Student: The target is a bacterial YdhG-like domain-containing protein: MSKLKITTNPEFEAKLETYPDFVRDKLKDLRELVIETAEEIPEITDLEETLKWGEPSFLTKTGSTLRMDWKKKNPNQYQMYFKCTSRLVETFKLVFGDLFEYEKNRAIIFQLDQEIPVIELKKCIKATLMYHKVKNDLTLGI

The starting design is a 66-residue minibinder: FEGMSLEQKREYFEDLQLRVVERARRILRRAPGSDSAEARYLRRMLRFVDESSDDEEIYYLLRRAL

Modelled complex:
Amino acid sequence: MSKLKITTNPEFEAKLETYPDFVRDKLKDLRELVIETAEEIPEITDLEETLKWGEPSFLTKTGSTLRMDWKKKNPNQYQMYFKCTSRLVETFKLVFGDLFEYEKNRAIIFQLDQEIPVIELKKCIKATLMYHKVKNDLTLGI
Amino acid sequence: FEGMSLEQKREYFEDLQLRVVERARRILRRAPGSDSAEARYLRRMLRFVDESSDDEEIYYLLRRAL
């Protein structure tokens, strides 16, 4: 049985508590989806939770950095961020189209009142956490 | 420059990545299979940018490539 070791920088936890009440639980739900996805992948034995650019970030040895945030200037939405030089968001657009809302080739945008398509989002998360194992696949294993 | 927020610095960093990476890819496409010192450097730089999770090391590398 594979056991995931999660290493969490205290600043990651602190950042999550700084978000307004109306979005804090939504970001915590995204965190749980990332953890759940990592637990389902046998090759992933370690997950690091830290801050990059002040943004909660998830790192695996096999993947590209996955980030999330809420920005005060856009209070009615929150986001997952993906490495802008990767094929990640470009591939998500190809496979899922307008199921998600995107920002350029760097983000998936969530509205506060949106029902998240969990199955499809977990496929995006998996591709990110395993990016360097799937990056030569046309659809990143999606 | 002075007074840039973390968000402004991140935006600058991401724009820099896109510009340098696209330029490097264009150079390599124009000389496919080249084994020149420049081609080897650009391939190593692109691999590092793609594979590293250390944004500070990436930023430092990109600044030197300018």

Where do they meet?

Tutor: Binder helix 1 lies against target loop residues W53, C84 and T85 and forms salt bridges with target E55, R67, K73 and R106. Helix 2 and the following loop meet target K52, L59, K83, H132 and K135, while helix 3 returns to target W53. Every structure and binding change here is a computed prediction, unconfirmed by measurement. Each mutant is compared with the template, the best design so far.

Student: Q17 in binder helix 1 grazes target K83, C84 and T85. Is Q17M a poorer binder than the template?

Tutor: No, it is predicted to be better and becomes the template. M17 only brushes target T85, and several contacts shift elsewhere, so no single interaction explains the gain.

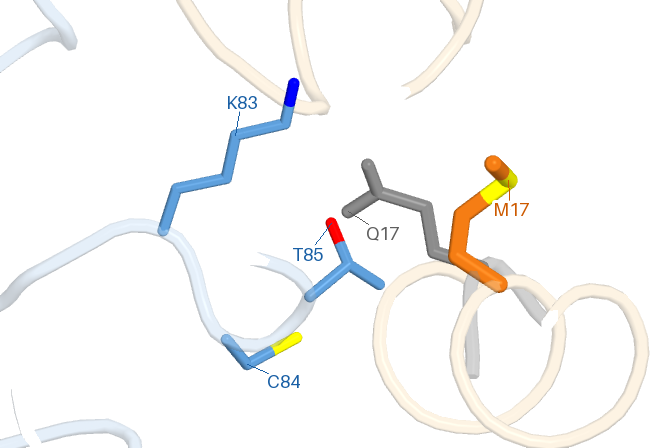
Q17M, with the old side chain gray, the new one orange, and target K83, C84 and T85 blue. Throughout, dashed lines are the polar contacts of just the one model drawn; the text counts only contacts that most of the models share.

Student: E7 in helix 1 now pairs with target K71, near the like-charged target E55. Is E7Q favourable?

Tutor: No, it is predicted to be strongly unfavourable, so E7 stays. Q7 touches and hydrogen-bonds to target K71. The salt bridge goes, but the contacts don't explain so large a drop.

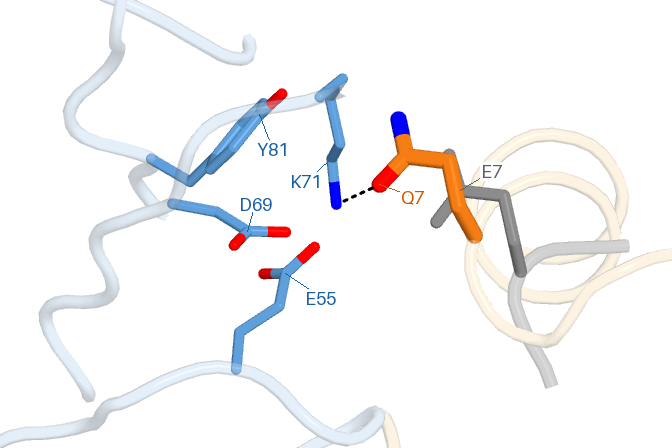
E7Q with target E55, D69, K71 and Y81.

Student: E56 in helix 3 touches target K52 and W53, salt-bridging the lysine and hydrogen-bonding to the tryptophan's backbone. Before I order E56Y, does it hurt binding?

Tutor: No, it is predicted to help and is carried forward. Y56 rests against target W53, as binder F1 and K9 now do. Fuller enclosure of the tryptophan may help in this template, though the tyrosine's own share is unclear.

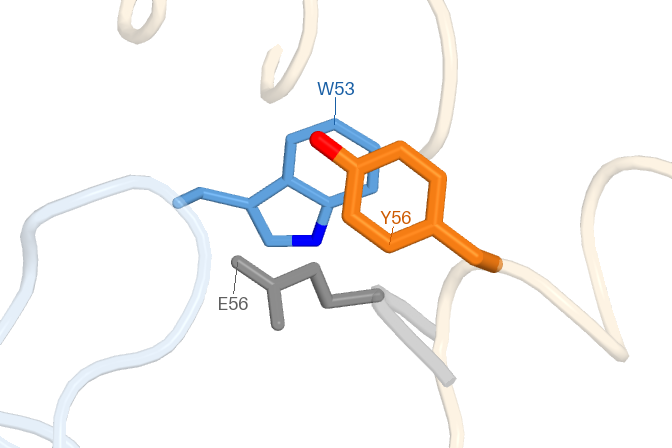
E56Y with target W53, the old binder laid onto the new pose.

Student: E51 in helix 2 touches target H132 and pairs with target K135. Is E51R a poorer binder?

Tutor: No, it is modelled as equivalent, and E51 stays. R51 still touches target H132 but puts positive charge near target K135, suggesting that this salt bridge contributes little.

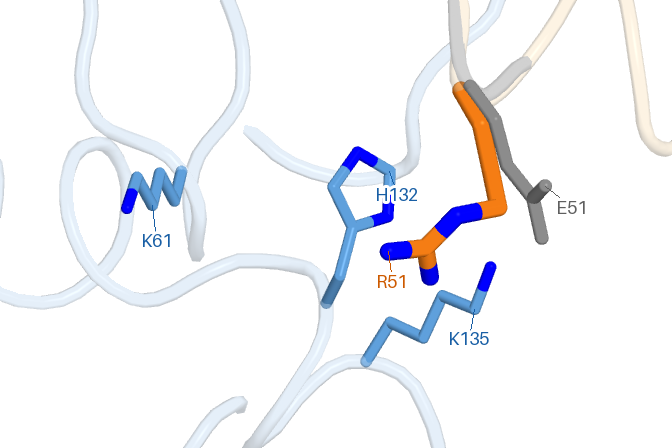
E51R with target K61, H132 and K135.

Student: R10 in helix 1 contacts target W53, E55 and R67, pairing with the glutamate. Is R10K favourable?

Tutor: It is predicted to be neutral and isn't kept. K10 retains the contact with target W53 and the bridge to target E55, so either long, positive side chain seems adequate.

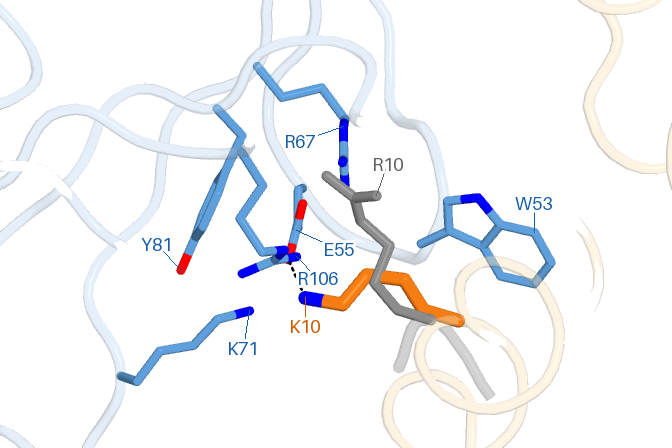
R10K with target W53, E55, R67, K71, Y81 and R106.

Student: D55 in helix 3 touches and hydrogen-bonds to target W53, and pairs with target R67. Does D55T hurt?

Tutor: Yes, predicted binding suffers greatly, so D55 stays. T55 keeps both tryptophan interactions but loses the salt bridge, while binder F1, K9 and R25 also lose contacts. The negative charge probably helps seat the binder beside target R67.

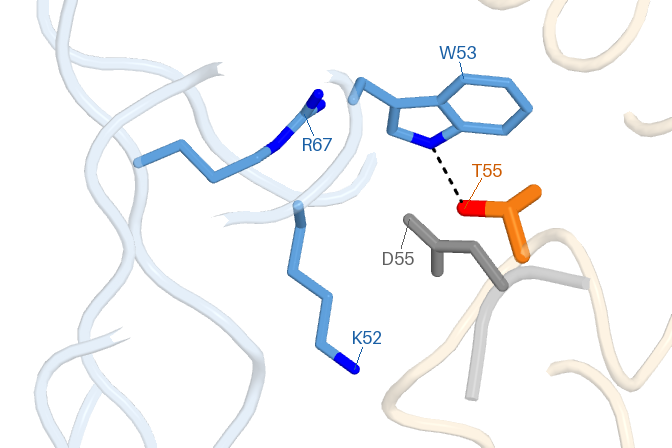
D55T with target K52, W53 and R67.

Student: E11 in helix 1 forms a salt bridge with target K73. Is E11Q a poorer binder?

Tutor: No, it is computed to be equivalent, and the template stands. Q11 makes no lasting target contact, so the bridge looks dispensable, as charge pairs competing with water often are.

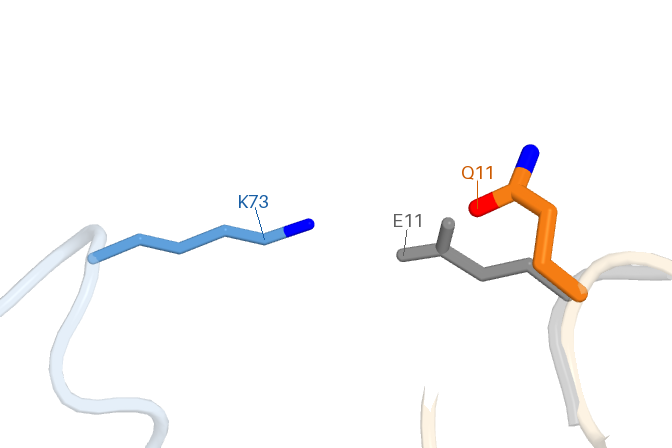
E11Q with target K73.

Student: Back to D55, against target W53 and R67. Is D55L a favourable mutation?

Tutor: No, it is predicted to be highly unfavourable and is dropped. This mutant has no reliable modelled placement, so its contacts are unknown. Like threonine, leucine cannot supply a negative charge, which may account for both results.

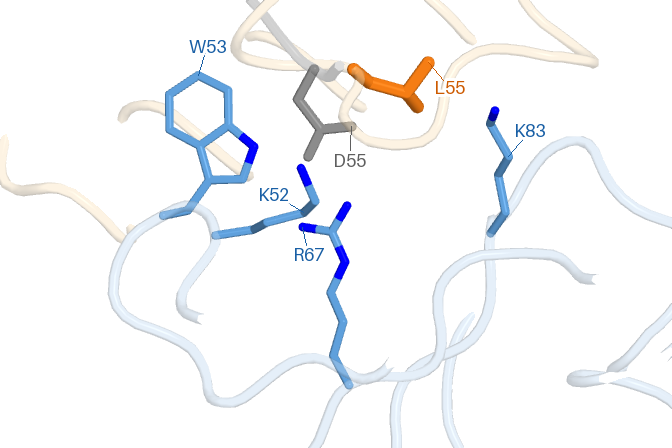
D55L laid onto the earlier design's pose, with target K52, W53, R67 and K83.

Student: In this template, E7 pairs with target K73. Before E7N goes on the order sheet, does it hurt?

Tutor: No, the prediction is essentially neutral, and E7 remains. N7 only skims target K71 and K73. Charge here therefore seems optional. Glutamine's penalty might reflect its greater length or the earlier template, but that is unresolved.

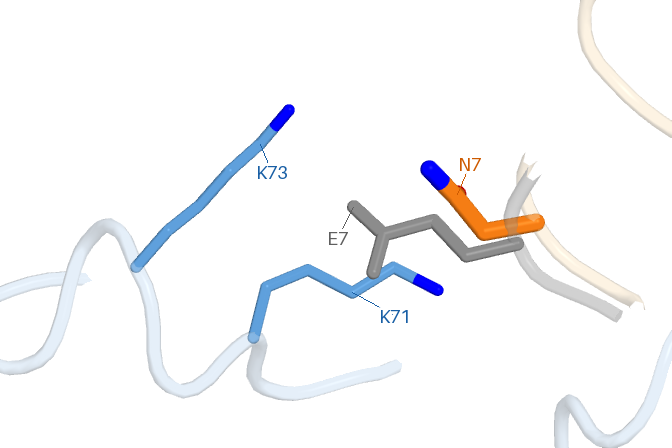
E7N with target K71 and K73.

Student: M17 now lies against target K83 and T85. Is the reversion M17Q a poorer binder?

Tutor: Yes, it is predicted to be poorer, so M17 stays. Q17 keeps only the contact with target T85. Both directions of this swap suggest that a less polar side chain suits the spot.

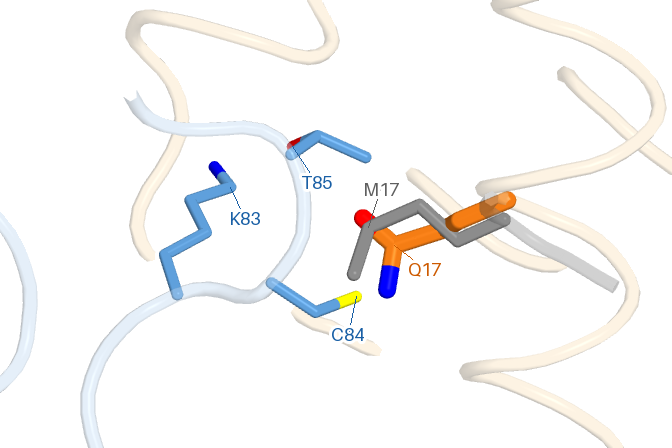
M17Q with target K83, C84 and T85.

Student: E14 in helix 1 touches target C84 and pairs with target R106. Is E14Q favourable?

Tutor: No, it is computed to be very unfavourable and is discarded. No dependable bound arrangement emerges. Glutamine is about glutamate's size but uncharged, which points to the lost pairing with target R106.

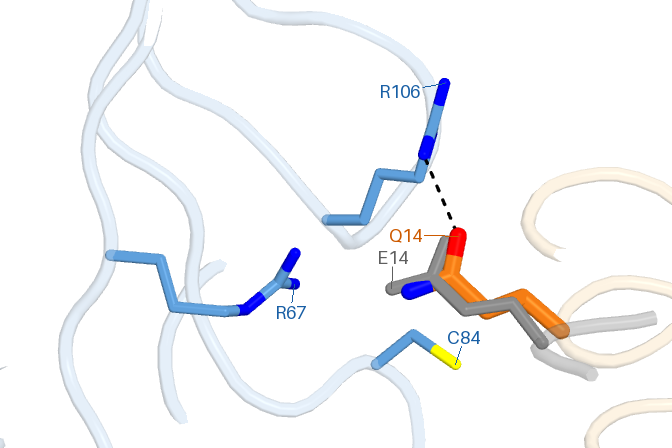
E14Q with target R67, C84 and R106.

Student: At that same position, beside target C84 and R106, does E14D hurt binding?

Tutor: No, it actually improves predicted binding and joins the template. D14 keeps both interactions, and binder E7 gains a contact with target K71. The shorter acid may hold its charge in place with less flexibility to lose.

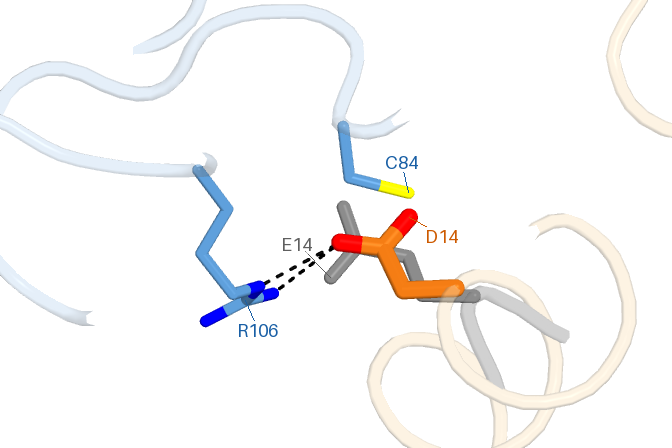
E14D with target C84 and R106.

Student: Y56 rests on target W53. Is the reversion Y56E a poorer binder?

Tutor: No, it is modelled as equivalent, and Y56 is retained. E56 has no persistent target contact. Tyrosine's earlier advantage may depend on the surrounding design, but the contacts don't show why.

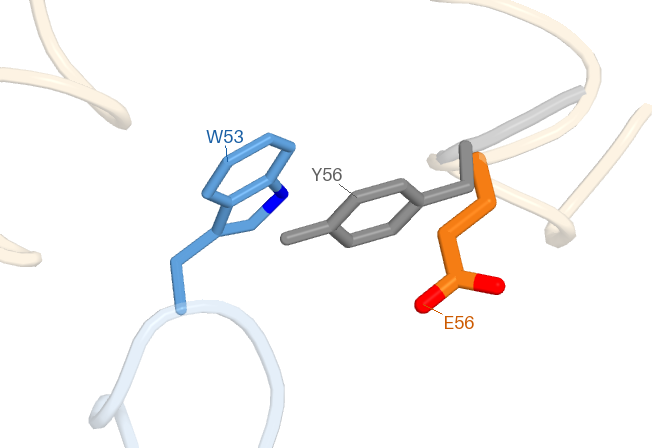
Y56E with target W53.

Student: Binder S53, in the loop before helix 3, touches target L59 and makes a backbone hydrogen bond with target K52. Is S53Y favourable?

Tutor: No, the prediction is sharply unfavourable, so S53 stays. The mutant cannot be placed with confidence. A bulky ring probably doesn't fit where this loop approaches the target so closely.

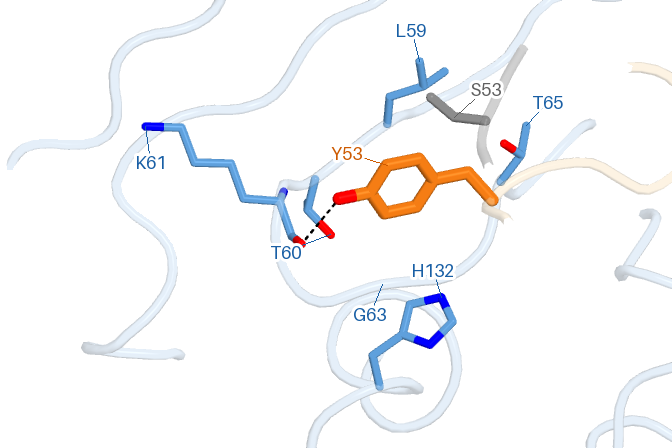
S53Y with target L59, T60, K61, G63, T65 and H132.

Student: E51 still meets target H132 and K135. With D14 in the template, does E51R hurt?

Tutor: No, it is again predicted to be neutral and isn't adopted. R51 touches target H132 with its charge near target K135, while binder E7 loses its packing against target K71 and K73. Position 51 appears to tolerate either charge.

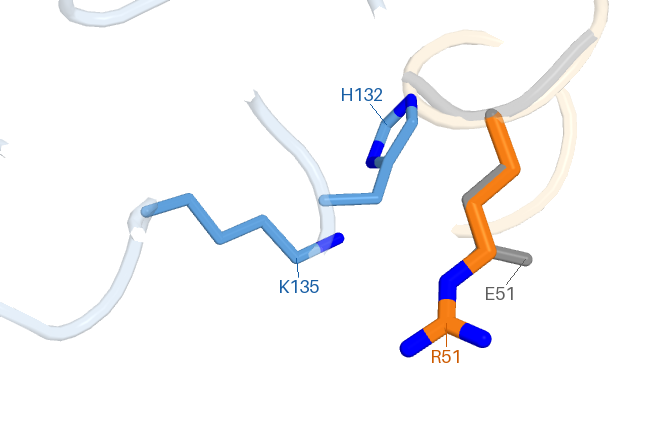
E51R with target H132 and K135.

Student: V49 in helix 2 makes a backbone hydrogen bond with target K83. Is V49Q a poorer binder?

Tutor: Yes, it is predicted to be far poorer, so V49 stays. Q49 keeps that bond and both touches and hydrogen-bonds to target T85. Binder L18 also reaches that threonine, but M17 leaves it, and binder F1 leaves target W53. The longer, polar side chain may disturb packing worth more than its new bond.

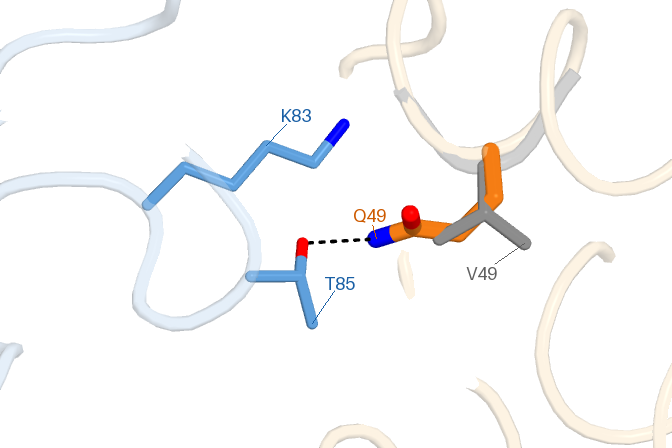
V49Q with target K83 and T85.

Student: Which design is best overall?

Tutor: E14D/Q17M/E56Y, predicted to bind far better than the start, with a confidently modelled interface: FEGMSLEQKREYFDDLMLRVVERARRILRRAPGSDSAEARYLRRMLRFVDESSDDYEIYYLLRRAL

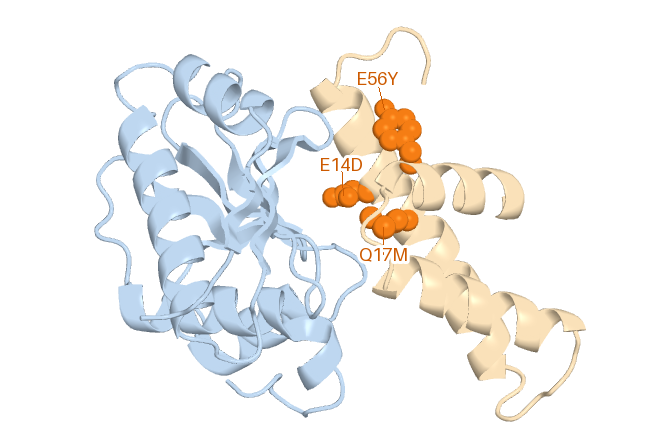
The final complex, with the target pale blue, the binder pale orange, and side chains differing from the start as orange spheres.

Student: What does this target want from a binder?

Tutor: The predictions favour acids facing its arginines: binder D55 for target R67, and an acid at binder position 14, preferably aspartate, for target R106. They favour methionine over glutamine at 17, beside target T85. Binder F1, L6, K9, R10, F13, D55 and Y56 surround target W53, although lysine serves at 10 and tyrosine's benefit at 56 varies with the template.

The salt bridges from binder positions 7, 11 and 51 to target lysines each look dispensable, though glutamine at 7 fares badly. Above all, the predictions favour keeping the charges at 14 and 55, a small serine at 53 and a nonpolar valine at 49, and avoiding a bulky ring at 53 or a long polar side chain at 49.